# Designing a nanobody against a bacterial putative restriction endonuclease domain-containing protein

Target sequence: MTTKVRMTAQDLWRLGEGDVRRELVNGEVIEMTPVGGVHGKITLRVSRKLVEHVDQQGGGEVLVGDVGFVLNLPTDPERVRAPDVAFVASDRLPEGQLPQGFLHGAPDLAVEVLSPTDNPVDIQQKVRDYLDAGARLVWVIAPAARTATVYRADSSARLLRETEALEGETVLPGFLLPLAEIFR

Starting nanobody, numbered sequentially rather than by an antibody scheme: QVQLVETGGGLVQPGGSLRLSCTASGFTIRDANMHWVRQAPGKGLEWLSGINPNGGYTFYADSVKGRFTISRDNAKNTLYLQMNSLQPDDTAVYFCAKQSNDIVKPPEYYWGQGTQVTVSS

Modelled complex:
């Protein structure tokens, strides 16, 4: 009989930044394969537009680089997710400073860019985790299909085609990013 | 002054129903995850249910799933718990809790005063 080691978010942080991305789900570390070039390009394009918007309008911080968020879900308080891109509103950052370690709670916006190896069930669980933890907006970008799905805190979801645009809504007022620009 | 006030508790027979309310004053719950928690006589706190700020996502402990329903009305600054099929084991003081929205440290919770629910013949 083999008992799995149950990890905490602190344990995950102590593993450090390695050559793989890690998340923590129900005490178990999930290691991810390195992303491909299409994923990297799309992530960069989305991040750049978000940063340009925030630099001009203020309102918070854009985060990339697999930043860990301890979601504090009552059923799994130590759950750590690392979205491809995140935005955190200023009013959640006392004194305007980011911590050295993981953030606590969900970002206001979480962005997931799908890879060919992603399991759809796992992606839906990530979306649910962010929204359960208080995210206001979640974008799932599907490069292969050249679409995006927008999930909102009211449980609505909308599929966008390449001719449509991602909108920042109340999270990033005035932000608009046509899908054709990120898939070009 | 900032406070959360639970109402709607009372005595009910097994199999009965109650609806609890939790109203905030001095602050808004609109931007916060909200929770219901209970404490049975001589026991620790038991988390029951949570709801995201917009109300679109709800989640439940296995012990109450299917019997209890959490909801919120942000315009009234009020959180609700509909409790159906109550059993003697549901006898407890029921609290609502507001989860802090600060992202730089582990969340803090602000608790109400509690309301007593007693399920007995």
């Amino acid at each position: 009989m083999t008992t799995k080691v149950r990890m905490t978010a602190q344990d995950l942080w102590r593993l450090g930044e390695g050559d793989v991305r890690r998340e923590l789900v129900n005490g178990e570390v999930i290691e991810m394969t390195p992303v491909g070039g299409v994923h990297g390009k799309i992530t960069l394009r989305v991040s750049r537009k978000l940063v340009e918007h925030v630099d001009q309008q203020g309102g918070g911080e854009v985060l990339v680089g697999d930043v860990g968020f301890v979601l504090n879900l009552p059923t799994d308080p130590e759950r750590v997710r690392a979205p491809d891109v995140a935005f955190v509103a200023s009013d959640r950052l006392p004194e305007g400073q980011l911590p050295q370690g993981f953030l606590h709670g969900a970002p206001d916006l979480a962005v997931e860019v799908l890879s060919p190896t992603d399991n759809p069930v796992d992606i839906q669980q990530k979306v649910r985790d962010y929204l359960d933890a208080g995210a206001r907006l979640v974008w799932v970008i599907a490069p292969a299909a050249r679409t995006a799905t927008v999930y909102r805190a009211d449980s609505s979801a909308r599929l966008l085609r390449e001719t449509e645009a991602l909108e920042g809504e109340t999270v990033l007022p005035g932000f608009l990013l046509p899908l054709a620009e990120i898939f070009r | 002054q900032v406070q959360l006030v639970e109402t709607g508790g009372g005595l009910v027979q097994p199999g009965g129903s109650l609806r609890l309310s939790c109203t905030a004053s001095g602050f808004t719950i609109r931007d916060a995850n909200m929770h219901w928690v209970r404490q049975a006589p001589g026991k620790g706190l038991e988390w029951l249910s949570g709801i995201n700020p917009n109300g679109g996502y709800t989640f439940y402990a296995d012990s109450v799933k299917g019997r209890f329903t959490i909801s919120r009305d942000n315009a009234k600054n009020t959180l609700y718990l509909q409790m159906n099929s109550l059993q003697p084991d549901d006898t407890a003081v029921y609290f609502c809790a507001k989860q802090s929205n600060d992202i730089v440290k582990p969340p803090e919770y602000y608790w109400g005063q509690g309301t007593q629910v007693t399920v007995s013949s």

Every structure and outcome here is a computed view of the interface, not a laboratory measurement.

## CDR2 and its neighbouring loops

Q: In trial 1, if binder mutations N33R, N52V and N54L are the only differences from the starting design, our first reference, does predicted binding remain the same?

A: No, predicted binding decreases. In the reference, binder N33 grazes target D132, A133 and G134, binder N52 hydrogen-bonds to the backbone of target A153, and binder N54 rests against target A153 and D154. The variant cannot be placed reliably. Valine's inability to form a side-chain hydrogen bond may contribute.

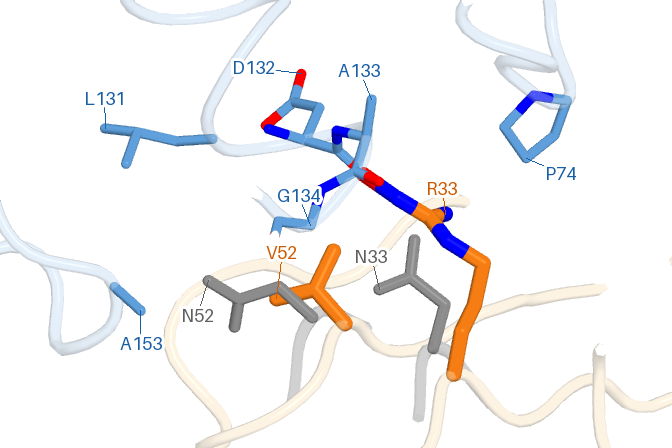
N33R and N52V near target D132, A133 and A153, with old side chains gray, new ones orange and target residues blue. Each close-up shows one of several predicted models, with close polar atoms joined by dashes; the discussion ignores those that don't recur across predictions.

Q: Judge trial 2, the N54Y and N101D variant: does predicted binding drop?

A: No, it holds about steady in the prediction, and the reference stays. Binder Y54 touches target A153 but not D154. In CDR3, D101 loses the side-chain contacts with target R92 but keeps its backbone hydrogen bond. New contacts from binder N52 and P53 to target L131 and G134 may compensate.

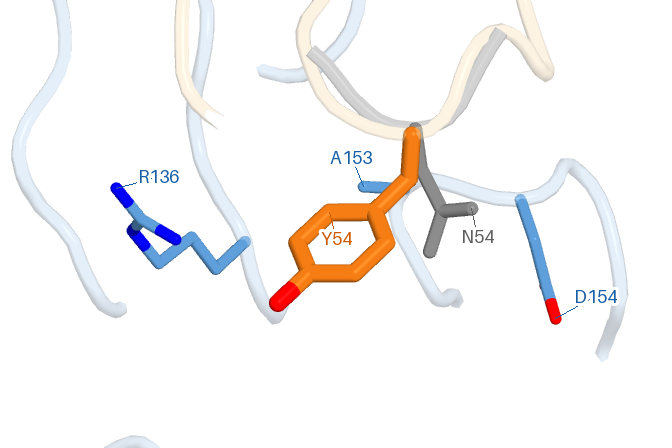
N54Y beside target R136, A153 and D154.

Q: Can you tell whether Y57F and K105T, in trial 3, improve predicted affinity?

A: No, predicted affinity drops sharply. Binder Y57 lies against target R128, L131, A153 and S155, while binder K105 only brushes target H104. The mutations remove a hydroxyl and a positive charge, but without a dependable pose it is unclear which loss matters.

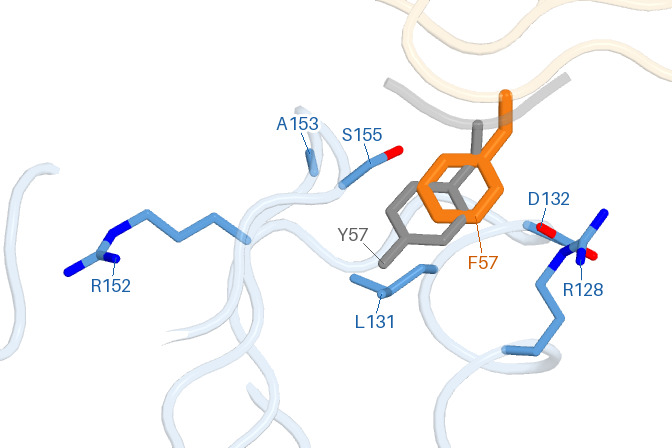
Y57F among target R128, L131, A153 and S155.

## CDR3 and the CDR2 flanks

Q: If trial 4 introduces Y57R and I103V, does predicted binding go down?

A: No, it is predicted to hold about steady, and neither mutation is kept. Binder R57 gains a salt bridge to target D132 but sits near the like charge of target R128, so the effects may cancel. The shorter binder V103 loses target F69 while retaining the other contacts of isoleucine, including backbone hydrogen bonds to target R92 and H104.

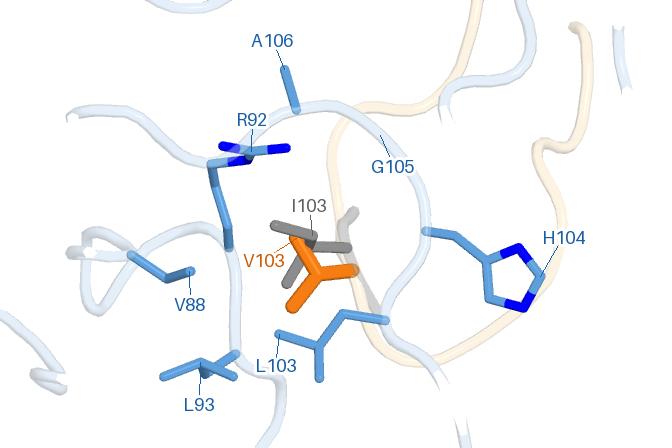
I103V among target V88, R92, L93, L103 and H104.

Q: If V104D and P106H are the only differences in trial 5, does predicted binding remain the same?

A: No, predicted binding decreases greatly, and no reliable pose emerges. Binder V104 sits against target L93, P94 and P99, and binder P106 against target H104. A charge on that nonpolar patch is plausibly costly, as is losing proline's restraint on the loop.

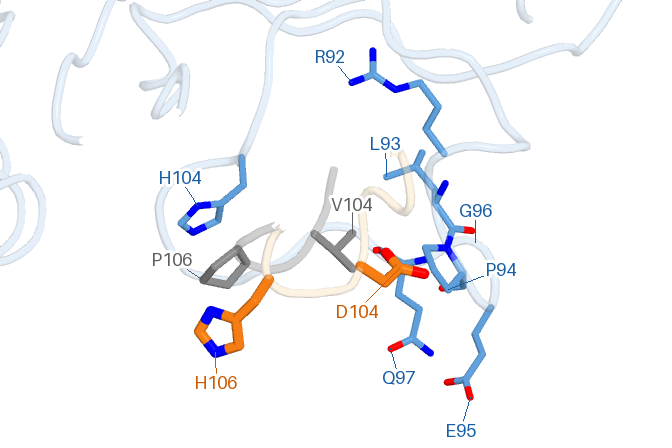
V104D and P106H, laid onto the reference pose, near target L93, P94 and H104.

Q: Judge trial 6, the N52R and N101Q variant: does predicted binding drop?

A: Yes, predicted binding drops. Both binder asparagines form hydrogen bonds, N52 with the backbone of target A153 and N101 with target R92. Longer side chains may overshoot these partners, though the variant's placement is too uncertain to tell.

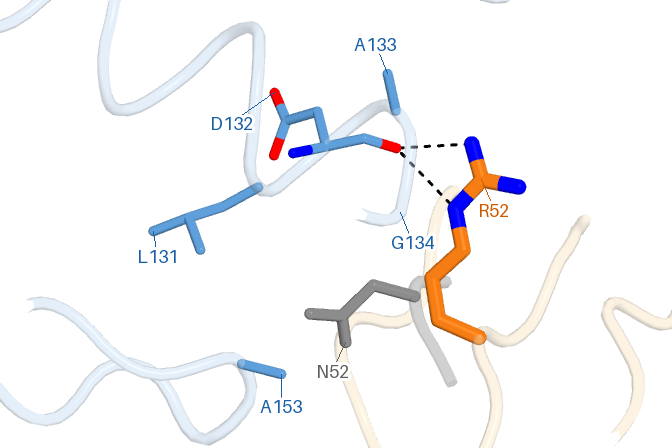
N52R near target L131, D132 and A153.

Q: Can you tell whether T58W, K105L and P106Y, in trial 7, improve predicted affinity?

A: No, predicted affinity falls steeply. In the reference, the backbone of binder T58 hydrogen-bonds to target R128, and binder K105 and P106 lie by target H104. The new aromatic rings may be hard to accommodate, but there is no trustworthy pose to confirm it.

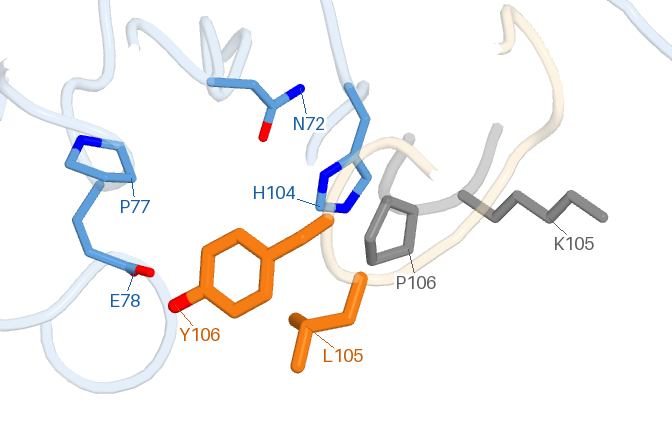
P106Y and K105L, laid onto the reference pose, near target N72 and H104.

Q: If trial 8 introduces N101W and Y109L, does predicted binding go down?

A: Yes, the predicted drop is large, and the binder's position becomes uncertain. Tryptophan replaces a small polar partner of target R92 with a bulky ring. Binder Y109 has no steady target contact, so any effect there is probably indirect, perhaps through CDR3's shape.

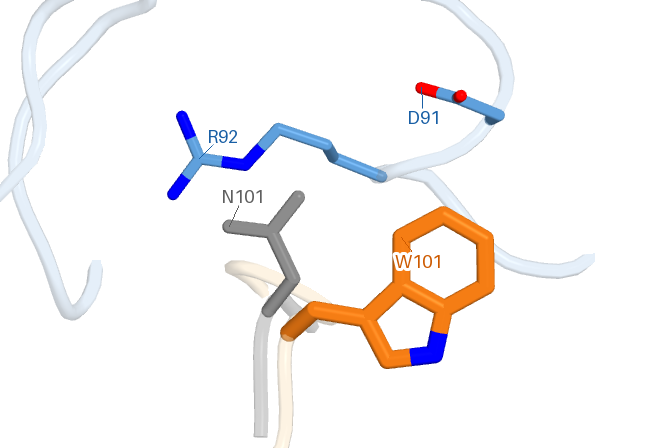
N101W beside target D91 and R92.

## The CDR2 turn and CDR3

Q: If G56T and T58V are the only differences in trial 9, does predicted binding remain the same?

A: No, predicted binding decreases greatly, leaving no dependable pose. Binder G56 and T58 hydrogen-bond through their backbones to target A153 and R128, respectively. Glycine allows backbone angles that threonine disfavors, so a distorted turn is one possible cause.

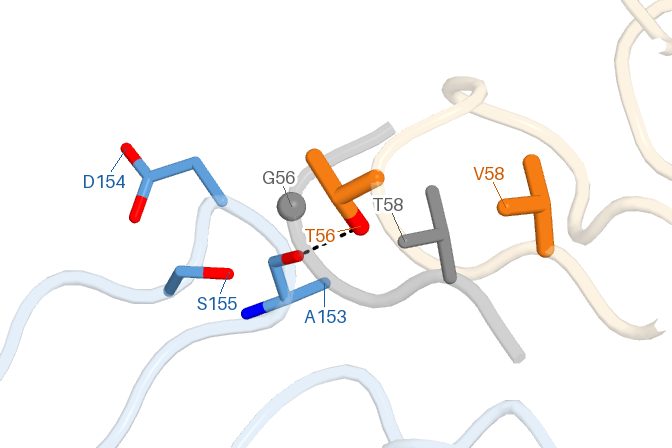
G56T and T58V near target A153, D154 and S155.

Q: Judge trial 10, the P53S, Q99Y and P106Q variant: does predicted binding drop?

A: Yes, predicted binding drops sharply, and the complex is poorly defined. Binder P53 and Q99 only skim target G134 and N72, while binder P106 leans on target H104. Losing both prolines may loosen the loops. Trials 5 and 7 also replace P106 and fare badly, though none isolates it.

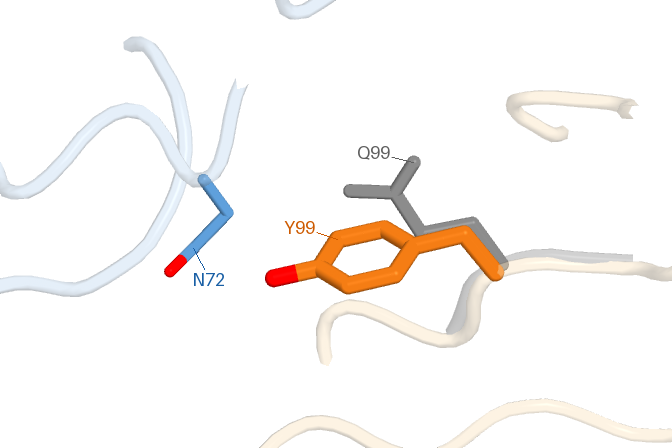
Q99Y, laid onto the reference pose, beside target N72.

Q: Can you tell whether D102N and I103V, in trial 11, improve predicted affinity?

A: No, predicted affinity is about steady, so the starting design remains the reference. Binder N102 meets target P94 as aspartate does, suggesting that the charge is dispensable. Binder V103 again gives up target F69 but keeps its backbone hydrogen bonds.

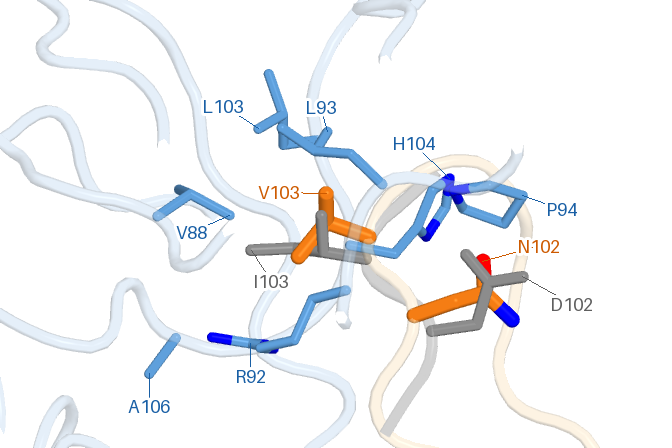
I103V and D102N near target R92, P94 and H104.

Q: If trial 12 introduces N54Y and D102S, does predicted binding go down?

A: No, predicted binding goes up, and this variant becomes the reference. Binder Y54 trades target D154 for packing and a hydrogen bond with target R136, a partner well suited to an aromatic ring bearing a hydroxyl. The smaller binder S102 only grazes target P94. N54Y brings no net gain alongside N101D in trial 2, so the credit belongs to the pair.

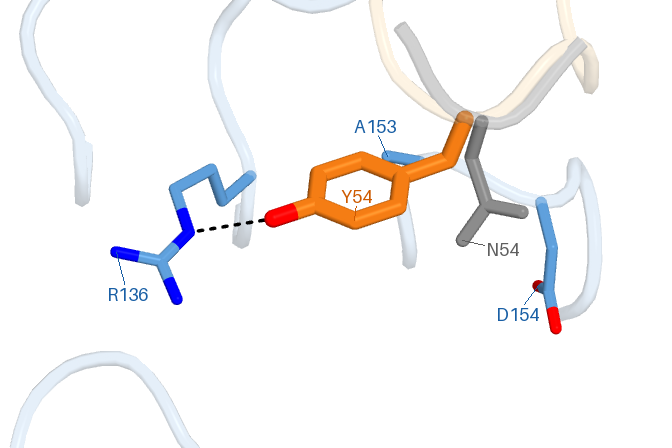
N54Y with target R136, A153 and D154.

## CDR1 and the edge of CDR3

Q: If N33W and K105R are the only differences from the reference in trial 13, does predicted binding remain the same?

A: No, predicted binding increases greatly, and both mutations join the reference. Where asparagine hardly reaches the target, binder W33 lies against target P74 and A133 and hydrogen-bonds to the latter's backbone. CDR2 contacts shift too: binder Y57 gains hydrogen bonds to target A153 and S155, while binder Y54 loses its bond to target R136. Binder R105 stays peripheral, so tryptophan is the likelier contributor, although it is not tested alone.

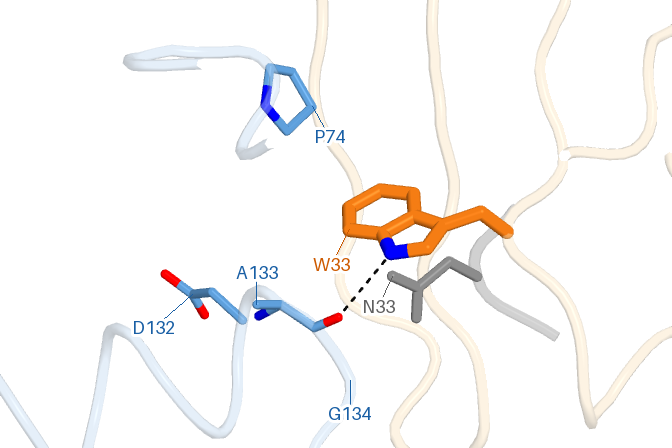
N33W beside target P74, D132, A133 and G134.

Q: Judge trial 14, the W33L and R105D variant: does predicted binding drop?

A: Yes, predicted binding drops. Binder L33 still touches target A133 but loses the hydrogen bond and the reach to target P74, and the new hydrogen bonds of binder Y57 disappear. This suggests that the site rewards tryptophan's size and ring NH. Binder D105 only brushes target H104, but its reversed charge could also matter.

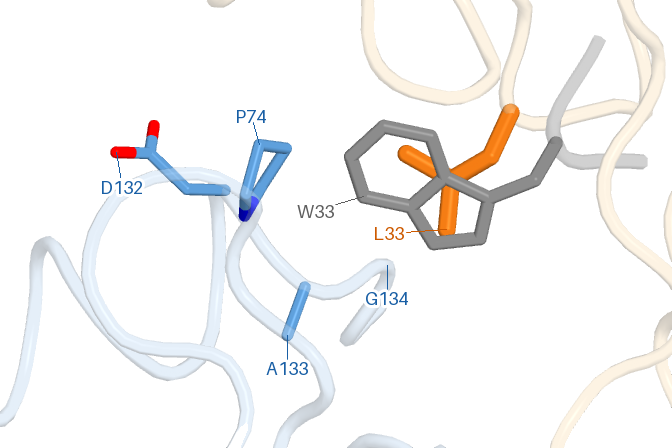
W33L beside target P74 and A133.

## The CDR3 tip and CDR2

Q: Can you tell whether Y54E and I103P, in trial 15, improve predicted affinity?

A: No, predicted affinity falls steeply, with no reliable placement. Binder I103 nestles among target F69, V88, L93 and L103 and pairs its backbone with target R92 and H104. Proline lacks a backbone NH and probably disrupts that pairing. Y54E also removes the ring lying against target R136.

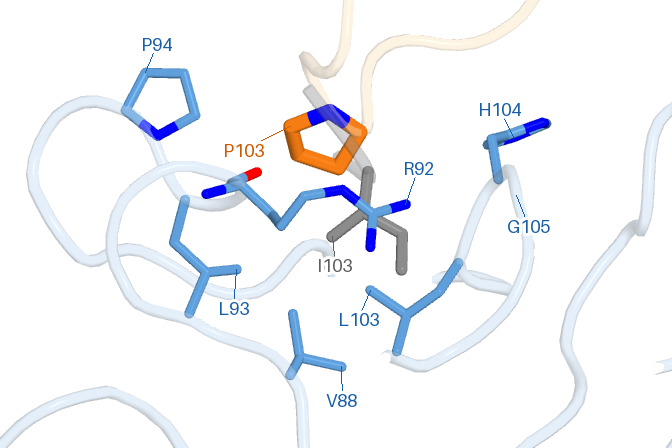
I103P, laid onto the reference pose, among target V88, R92, L103 and H104.

Q: If trial 16 introduces Y57R, I103V and R105G, does predicted binding go down?

A: No, predicted binding goes up, and all three enter the reference. Binder R57 loses tyrosine's hydrogen bond to target A153, keeps the one to target S155 and adds a salt bridge to target D132. Binder V103 preserves the backbone pairing, and binder G105 hardly meets the target. Unlike in trial 4, R57 shows no close approach to target R128. That difference, the glycine or the intervening mutations could explain the gain.

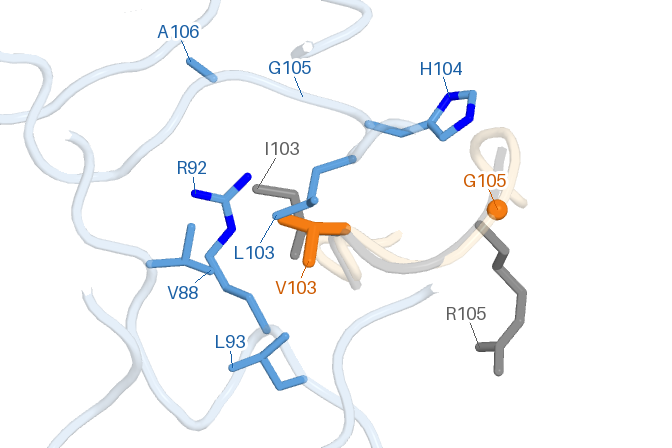
I103V and R105G near target V88, R92, L103 and H104.

Q: If G55I and N101Y are the only differences in trial 17, does predicted binding remain the same?

A: No, predicted binding decreases greatly. Binder I55 adds contacts with target L131 and A153, and binder Y101 keeps the backbone bond to target R92. However, binder R57 loses target L131 and S155 and comes close to the positive target R128. That disturbance may outweigh the added packing.

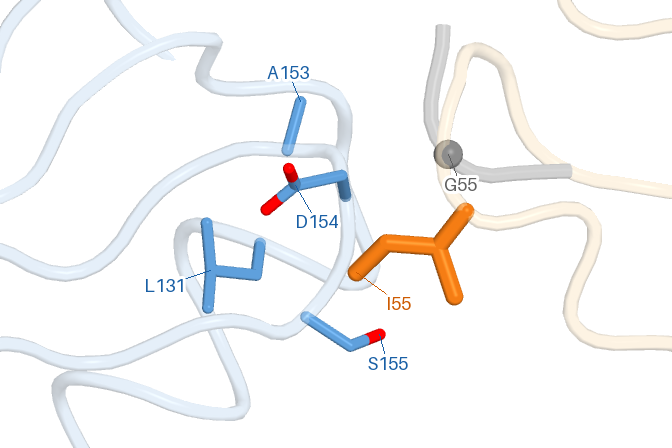
G55I near target L131, A153 and S155.

Q: Judge trial 18, the Y54I, G55S and P107A variant: does predicted binding drop?

A: Yes, predicted binding drops sharply. Binder I54 and S55 settle against target A153, and the contact with target R136 is lost. In CDR3, A107 scarcely reaches target N72, and binder P106 loses target H104. Weaker packing in both loops is a plausible cause.

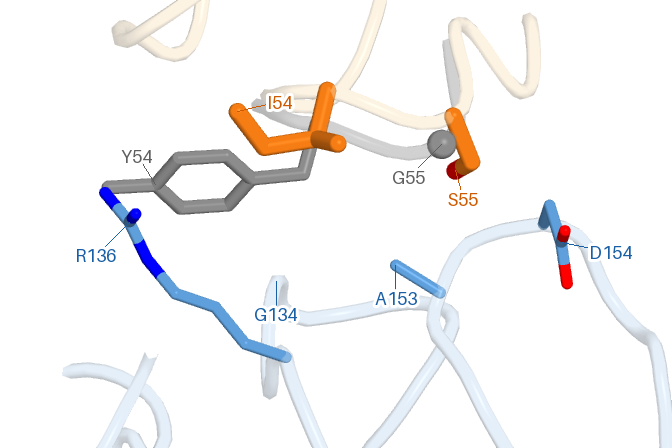
Y54I and G55S near target R136 and A153.

## The whole interface

The best design comes from trial 16 and is predicted to bind far better than the start. It carries N33W, N54Y, Y57R, D102S, I103V and K105G.

Final sequence: QVQLVETGGGLVQPGGSLRLSCTASGFTIRDAWMHWVRQAPGKGLEWLSGINPYGGRTFYADSVKGRFTISRDNAKNTLYLQMNSLQPDDTAVYFCAKQSNSVVGPPEYYWGQGTQVTVSS

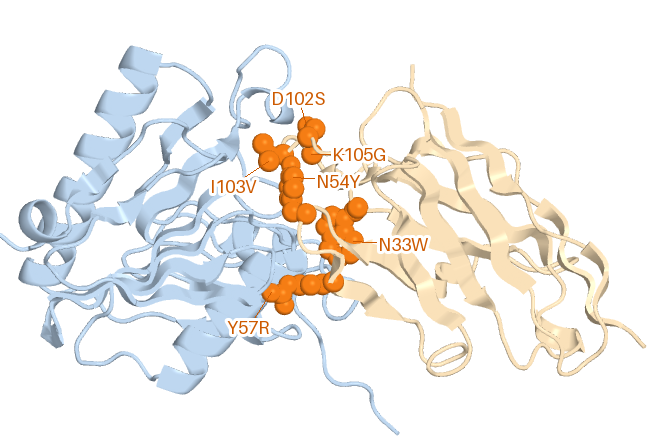
The final complex, with the target pale blue, the binder pale orange and side chains that differ from the start as orange spheres.

In CDR1 and CDR2, the predictions favor tryptophan at binder position 33 against target P74 and A133, a small hydrogen-bonding residue at 52 for the backbone of target L131 and D132, tyrosine at 54 against target R136, and arginine at 57 paired with target D132. Binder W47 and F59 add aromatic packing around target P74.

In CDR3, they favor valine or isoleucine at 103, with its backbone bonded to target R92 and H104, a nonpolar residue at 104 against target P94 and P99, and prolines at 106 and 107 against target H104 and N72. Binder positions 102 and 105 appear more permissive.

Judging from combined mutations only, the predictions disfavor replacing binder G55 or G56, and placing arginine or valine at 52, bulky rings at 101, proline at 103 or a negative charge at 104.